# Reshaping a minibinder against an Hpt domain

The target was an Hpt domain-containing protein from Planctomycetota: MIRLKNMDSVQPIYSQLACDPEIADIVDMFVSEIPGRVEKMLRQLNEKNWDELQRTAHQLKGSAGSYGFEPLSPSAHRVEQAIRNGEPEETIRQCVVELIDLCGQVRCGRPE

The starting design was an 87-residue minibinder: GVKIKMKKKLTKEERAKYRMILVDAATDKEKFKEVLKELIKNSEDKQFLITLAKLLAKFKKVVSPKDAEALFKMIDEKIKEVEKKEQ

This is the structural model for those sequences.
């Protein structure tokens, strides 16, 4: 059973680099692309396209860190590892849902 | 391999997209070097080249110190080349 958090109680995740003028604009662009990455992962999961899902998770693990969203990286790593280790489909699905929940917490800009 | 074609003058949006391509590559030392070299080689925009130097400084841990020094030199030489063309 997939547990979904109440959106009103969701803790937002802001970039550690949001205050850096040299990168803040592309941090916001990265955030704007996250919904497309989530849709891609859901499609890959539903199609059981494990090789592509692993690749997408690997890319997100690295890019999330580069754009200052470090909390996403361990969750993306768990998806990647679950696939690499040949874990049951249910385990892979749970890891992906966890990652998608974190992706839903990501926000543009800075905390007020 | 990454193939990059650039206009002589870049809009703010185009510069941002190229910067994202570089930052996205920062997960892999060899890809980061490859992408950065292509961006330097193909840029005719001094302001963009200065931005690449600033990004390299932020992500220099991705590459060895020796590689970082070489990449900074490449940016500096390209800036000088572009400056001569403007004269």
């Amino acid at each position: 059973m997939i547990r979904l958090k109440n959106m009103d109680s969701v803790q937002p995740i802001y970039s550690q680099l949001a205050c850096d003028p040299e990168i803040a604009d592309i941090v916001d662009m990265f955030v704007s692309e996250i919904p497309g990455r989530v849709e891609k992962m859901l499609r890959q999961l539903n199609e059981k396209n494990w090789d592509e899902l692993q690749r997408t998770a690997h890319q997100l693990k690295g890019s999330a860190g580069s754009y200052g969203f470090e909390p996403l990286s361990p969750s993306a790593h768990r998806v990647e590892q679950a696939i690499r280790n040949g874990e049951p489909e249910e385990t892979i699905r749970q890891c992906v849902v966890e990652l998608i929940d974190l992706c839903g917490q990501v926000r543009c800009g800075r905390p007020e | 391999g990454v193939k990059i074609k650039m206009k002589k003058k870049l809009t703010k949006e185009e510069r941002a997209k190229y910067r994202m391509i570089l930052v996205d590559a920062a997960t892999d030392k060899e890809k980061f070097k490859e992408v950065l070299k292509e961006l330097i080689k193909n840029s005719e925009d001094k302001q963009f080249l200065i931005t690449l130097a600033k990004l390299l400084a932020k992500f220099k841990k991705v590459v060895s110190p020796k590689d970082a020094e070489a990449l900074f030199k490449m940016i500096d030489e390209k800036i000088k080349e572009v400056e001569k063309k403007e004269q």

The target's site combined a helical stretch from Glu22 to Glu33, a neighbouring helical patch carrying Gly62, Ser66 and Tyr67, and a loop running from Gln16 to Asp20. Its hydrophobic centre, around Ile23, Ile26 and Tyr67, had an acidic rim. The binder met it with helix 1, helix 3 and the loop after each.

All structures and shifts in binding here came from computational modelling, and none was measured. Each variant was built on and compared with the reference, meaning the best design up to that point.

## Around the target's Tyr67 and Gly62

As a result of D24S, predicted affinity fell sharply. The binder's Asp24, in helix 1, had rested against the target's Tyr67 and hydrogen-bonded to it. With serine, the complex could not be modelled reliably. A carboxylate is a good acceptor for a tyrosine hydroxyl, and the shorter, neutral serine probably could not replace it.

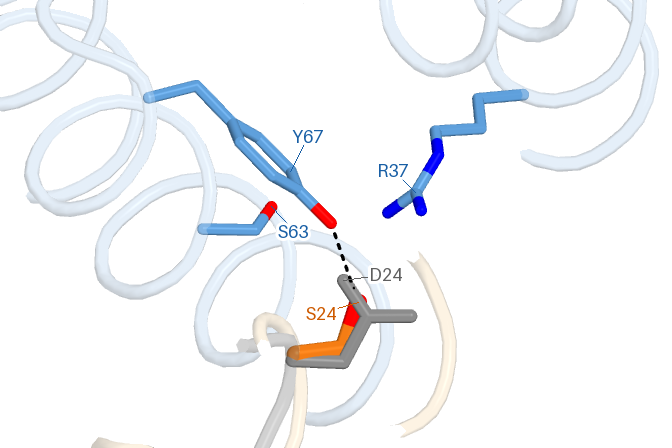
D24S near the target's Arg37, Ser63 and Tyr67, with the old side chain in gray, the new one in orange and target residues in blue. Here and below, any dashes link polar atoms that lie close in one sampled model; the discussion ignores those that don't recur across predictions.

For V23I + K58S, expected binding was far weaker than the reference's. The binder's Val23 had nestled among the target's Ile26, Ser66 and Tyr67, while Lys58, in binder helix 3, formed a salt bridge with the target's Asp20. The variant had no dependable placement. Isoleucine may have crowded a snug spot and serine gave up the charge, but their effects could not be separated.

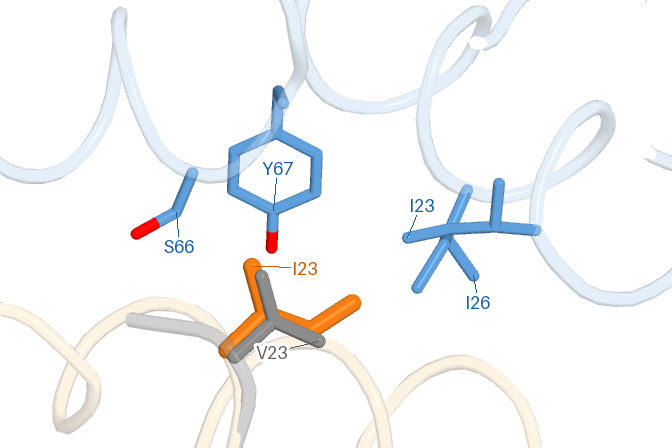
V23I overlaid on the earlier design's pose, beside the target's Ile23, Ile26, Ser66 and Tyr67.

The sequence containing T27P was predicted to bind more tightly, and became the reference. In the loop after binder helix 1, threonine and proline both lay against the target's Gly62, so the contacts did not explain the gain. Proline may have stiffened the loop in a shape suited to that exposed stretch of backbone.

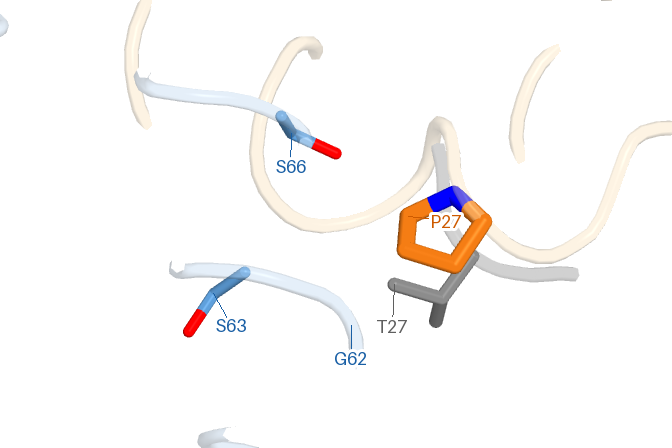
T27P beside the target's Gly62, Ser63 and Ser66.

## Helix 3 and the target's Asp20 and Ile23

L55D made modelled binding much weaker. Leu55, in binder helix 3, had no persistent contact with the target at this stage, and the aspartate variant gave no trustworthy complex. Aspartate favors helices less than leucine does, and here it would have put a negative charge near the target's Glu22 and hydrophobic Ile23. Either could have been costly.

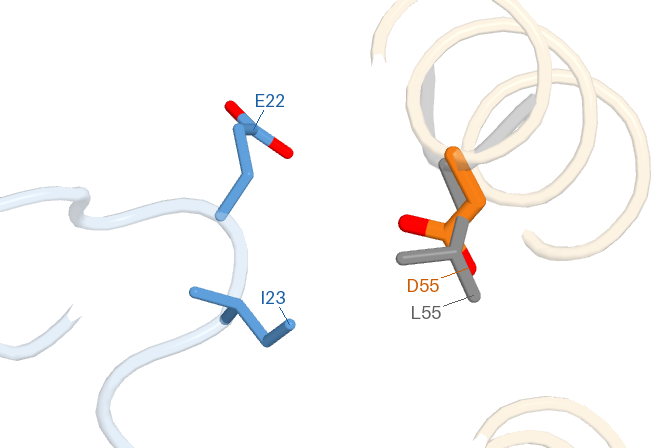
L55D overlaid on the earlier design's pose, near the target's Glu22 and Ile23.

The prediction for K58H was poorer binding. The binder's Lys58 had lain against the target's Asp20 and paired with its charge. Histidine hydrogen-bonded to that aspartate and touched the target's Ile23, but the salt bridge was gone. In this pose, a mostly neutral ring was apparently a poor exchange for a flexible cation.

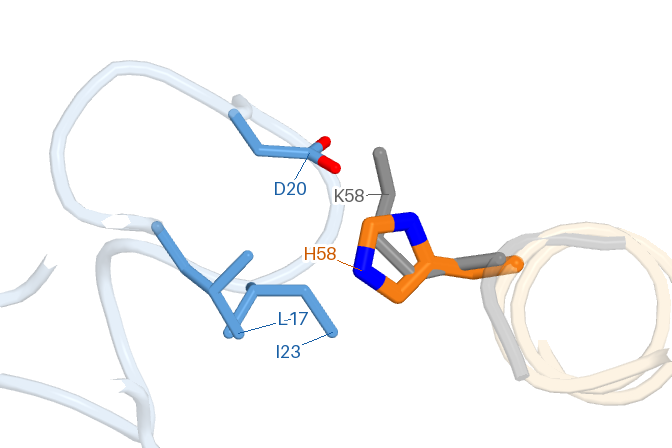
K58H among the target's Leu17, Asp20 and Ile23.

## The face of helix 1

With A16E + R19K + V23I + P27R, computed affinity dropped steeply. The binder's Ala16 had touched the target's Met29, and Arg19 had reached the target's Glu22 backbone, Asp25 carboxylate and Ile26 side chain. Binder Val23 and Pro27 had covered the patch from Tyr67 to Gly62. The model could not settle on a complex, leaving the responsible change unknown, although V23I had now appeared in two such variants.

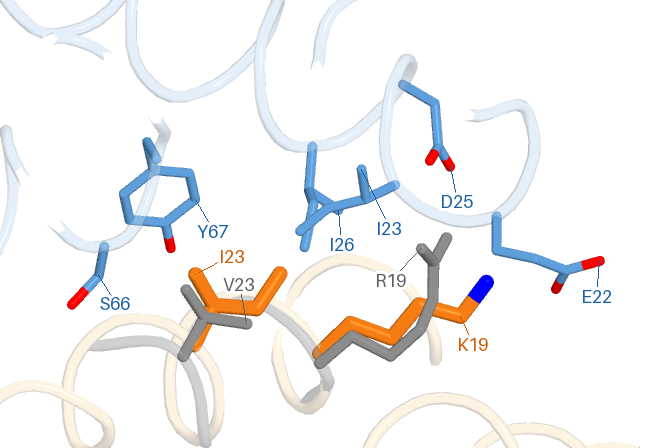
R19K + V23I overlaid on the earlier design's pose, with the target's Glu22, Asp25, Ile26 and Tyr67.

For D24L + A26S + P27D + L55Y, binding was expected to be far weaker than the reference's. Leucine could not reproduce the hydrogen bond from binder Asp24 to target Tyr67, and aspartate displaced the proline over target Gly62. The binder's Ala26 had only grazed the target's Ser66, and its Leu55 had no lasting partner. No reliable arrangement emerged, and the changes at 24 and 27 were the natural suspects given the earlier single changes.

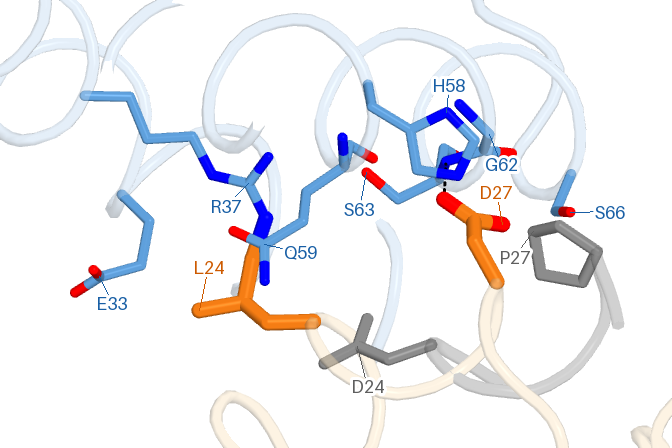
P27D + D24L near the target's Arg37, Gly62, Ser63 and Ser66.

The sequence containing K17W + M20L + V23L + D24W was predicted to bind much more loosely. The binder's Lys17 had merely brushed the target's Met29, but Met20 had spread across the target's Ile26, Met29, Phe30 and Tyr67. Binder Val23 and Asp24 also met that tyrosine. The variant could not be placed with any certainty, suggesting that added hydrophobic bulk was no substitute for fit and hydrogen bonding.

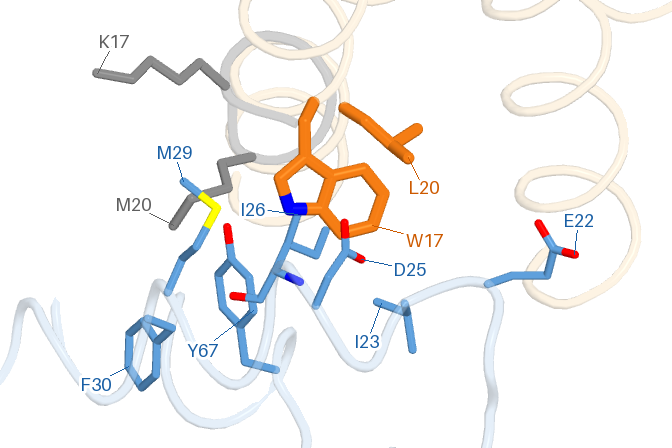
M20L + K17W overlaid on the earlier design's pose, facing the target's Ile26, Met29, Phe30 and Tyr67.

R19L + M20R + Q47K + L71F made predicted binding stronger, and all four were carried forward. The binder's Leu19 gave up arginine's polar links to the target's Glu22 and Asp25, lying against Glu22 and Ile26 instead. Binder Arg20 lost methionine's contact with the target's Phe30, but still covered Ile26 and Met29, hydrogen-bonded to Tyr67 and added a salt bridge to Glu33. Arginine can do both jobs because its charge sits at the end of a long aliphatic stem. In binder helix 3, Lys47 paired with the target's Glu22, where glutamine had made no stable contact. Position 71, in helix 4, stayed out of the interface.

The pose also shifted. The binder's Lys12 and Arg15 now paired with the target's Asp25 and Glu22, respectively. Binder Lys54 settled against the target's Asp20 as Lys58 left it, and binder Ala16 eased away from target Met29. Better charge pairing along the rim plausibly helped, though no single change could be credited.

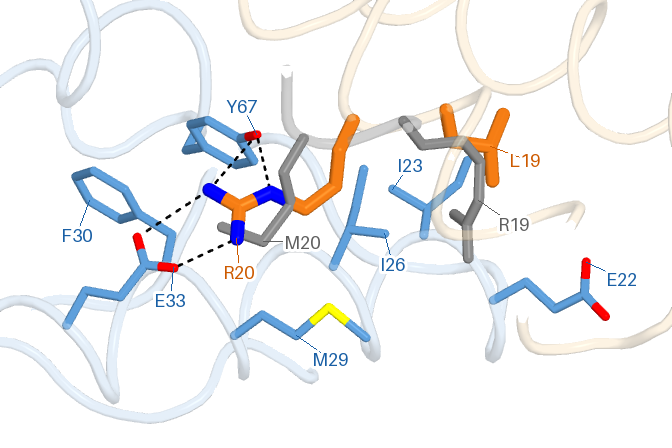
M20R + R19L beside the target's Glu22, Ile26, Met29, Glu33 and Tyr67.

## The acidic rim and the periphery

The modelled result of K12N + F59Q was poorer binding. In binder helix 1, Asn12 lost lysine's salt bridge to the target's Asp25 and only skimmed Glu22. In the loop after helix 3, Phe59 had lain against the target's Leu17 and Ser66. Glutamine stayed on Ser66 and hydrogen-bonded to its backbone, but left Leu17. Added contacts from binder Arg20, Val23 and Lys47 apparently did not make up for the losses.

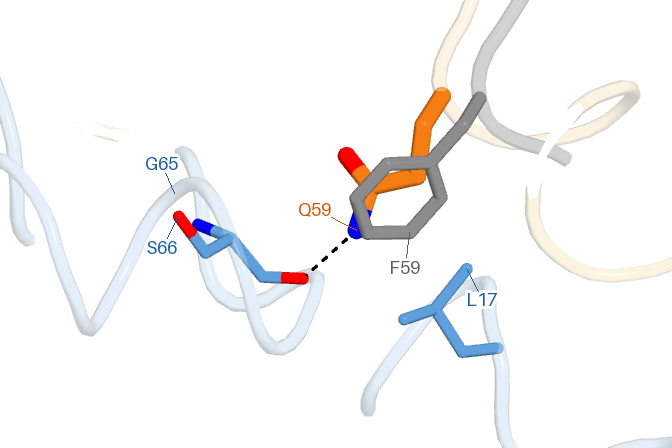
F59Q near the target's Leu17, Gly65 and Ser66.

As a result of D24M + K47T, predicted affinity decreased greatly. The binder's Met24 touched the target's Ser63 and Tyr67 without aspartate's hydrogen bond. Binder Thr47 scarcely reached the target's Glu22, losing the salt bridge, and binder Pro27 came away from target Gly62. Polar links had gone on both sides of the site, and either loss might have dominated.

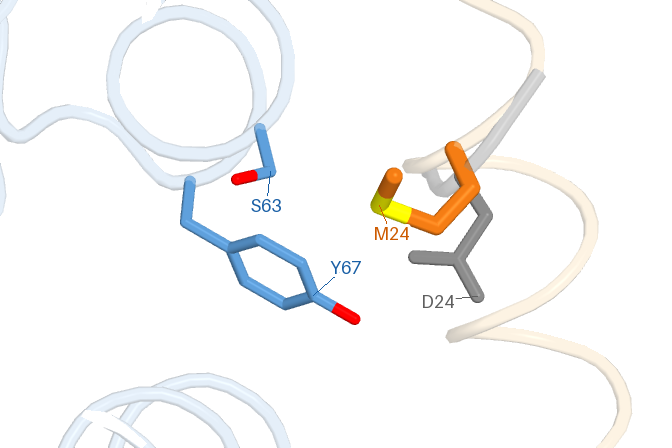
D24M beside the target's Ser63 and Tyr67.

For K3N + A53K, expected binding was stronger than the reference's, and this variant took its place. Neither position 3, in the binder's N-terminal loop, nor position 53, in its helix 3, held a contact with the target before or after. The contacts therefore offered no explanation, and any effect was presumably indirect.

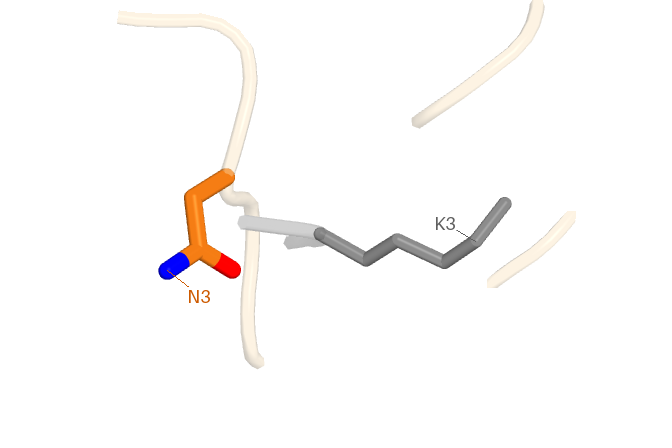
K3N, with no target residue close enough to be drawn.

The sequence containing L19E + F59Y bound far more loosely in the model. The binder's Glu19 still touched the target's Ile26, but brought a negative charge to a hydrophobic spot beside the acidic rim. Binder Tyr59 hydrogen-bonded to the target's Ser66 backbone and lost Leu17, as glutamine had. Binder Val23 gained contact with target Ile26, while binder Thr51 lost target Ile23. Both charge repulsion and poorer packing could have contributed.

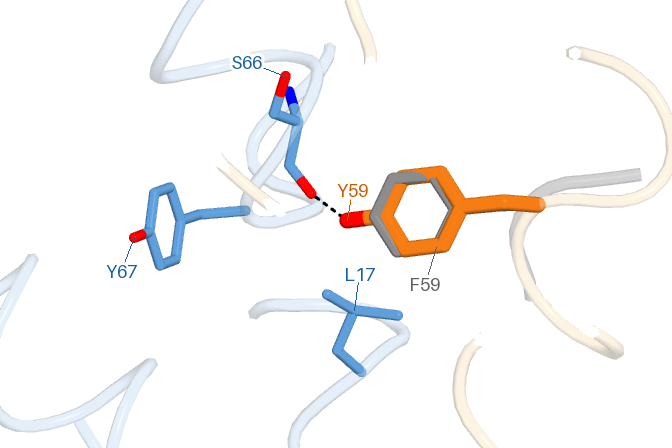
F59Y with the target's Leu17, Ser66 and Tyr67.

K12I + D24E + K58E + F59Y made computed binding much weaker. Isoleucine removed the charge that had paired with the target's Asp25, and glutamate lengthened the side chain that had bonded to target Tyr67. The binder's Lys58, by now resting on the target's Leu17 and Cys19, became an acid near target Asp20, and neighbouring Phe59 gained a hydroxyl. With no credible complex to inspect, these possible costs could not be ranked.

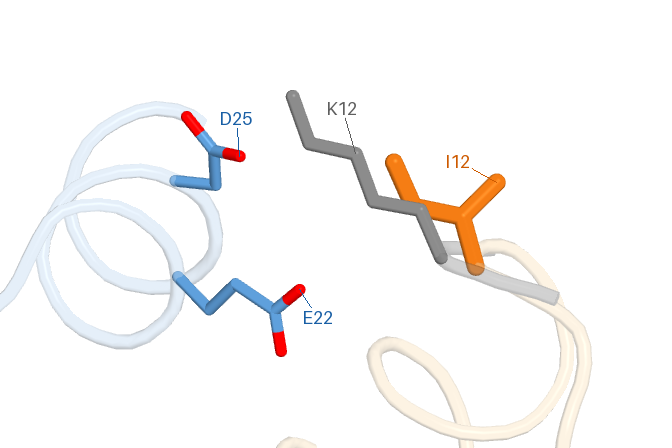
K12I overlaid on the earlier design's pose, near the target's Glu22 and Asp25.

The prediction for A16E + A26S + K58I + F59V was far poorer binding. Where the binder's Ala16 had lightly touched the target's Ile26 and Met29, glutamate pressed against Ile26 and Asp25, bringing like charges together. Binder Ser26 gained a hydrogen bond to target Ser66, and binder Ile58 kept the contacts with target Leu17 and Cys19. However, the smaller Val59 left the target's Ser66 and hardly reached Leu17, and binder Lys54 fitted less closely against target Asp20. Repulsion and lost packing seemed the likeliest causes.

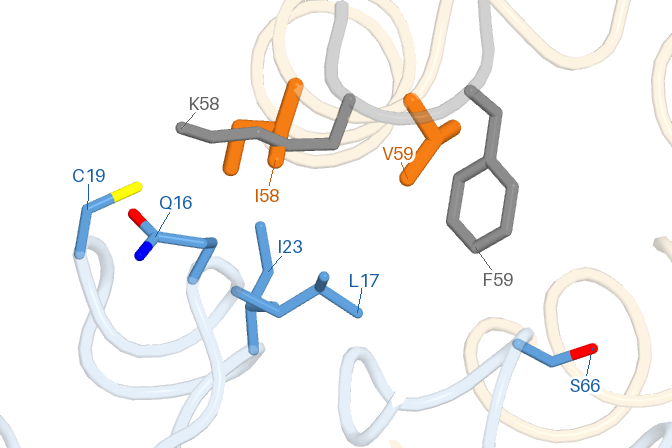
K58I + F59V among the target's Leu17, Cys19, Ile23 and Ser66.

With K54L + F59K, predicted affinity decreased. The binder's Leu54 still lay against the target's Asp20 but could not form lysine's salt bridge. Binder Lys59 kept contact with the target's Leu17 and hydrogen-bonded to the Ser66 backbone, without the ring's broader contact with that serine. The loss could have come from either position.

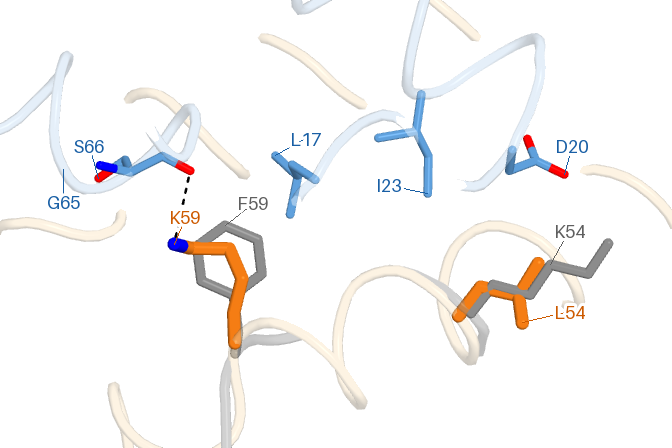
K54L + F59K near the target's Leu17, Asp20, Gly65 and Ser66.

## What the target wants from a binder

The best design carried K3N + R19L + M20R + T27P + Q47K + A53K + L71F, with a confidently modelled interface and far stronger predicted binding than the start: GVNIKMKKKLTKEERAKYLRILVDAAPDKEKFKEVLKELIKNSEDKKFLITLKKLLAKFKKVVSPKDAEAFFKMIDEKIKEVEKKEQ

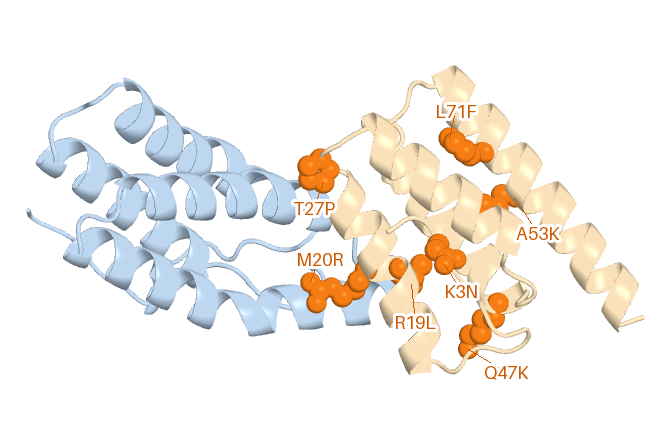
The final complex, with the target in pale blue, the binder in pale orange and side chains that differ from the start as orange spheres.

The predictions favored a closely fitted centre. The binder's Leu19 covered the target's Ile26, binder Val23 met target Ser66 and Tyr67, and binder Thr51 and Leu55 rested on target Ile23. Single changes supported aspartate at binder position 24, bonded to the target's Tyr67, and proline at 27, over its Gly62. Phenylalanine was preferred at 59, spanning the target's Leu17 and Ser66, although it was only ever replaced alongside other changes.

Around that centre, they favored long, positively charged side chains. Binder Lys12 paired with target Asp25, Arg15 and Lys47 with Glu22, Lys54 with Asp20, and Arg20 with Glu33. The stem of binder Arg20 also covered the target's Ile26 and Met29, much as binder Lys58 lay along its Leu17 and Cys19.

The predictions argued against replacing binder Asp24 or putting an acid at 55. Less directly, since these changes came in groups, they disfavored acids at binder positions 16, 19 and 58, larger side chains at 23, and removing the lysines that met the acidic rim. A new hydrogen bond to the target's Ser66 never compensated for what was lost alongside it.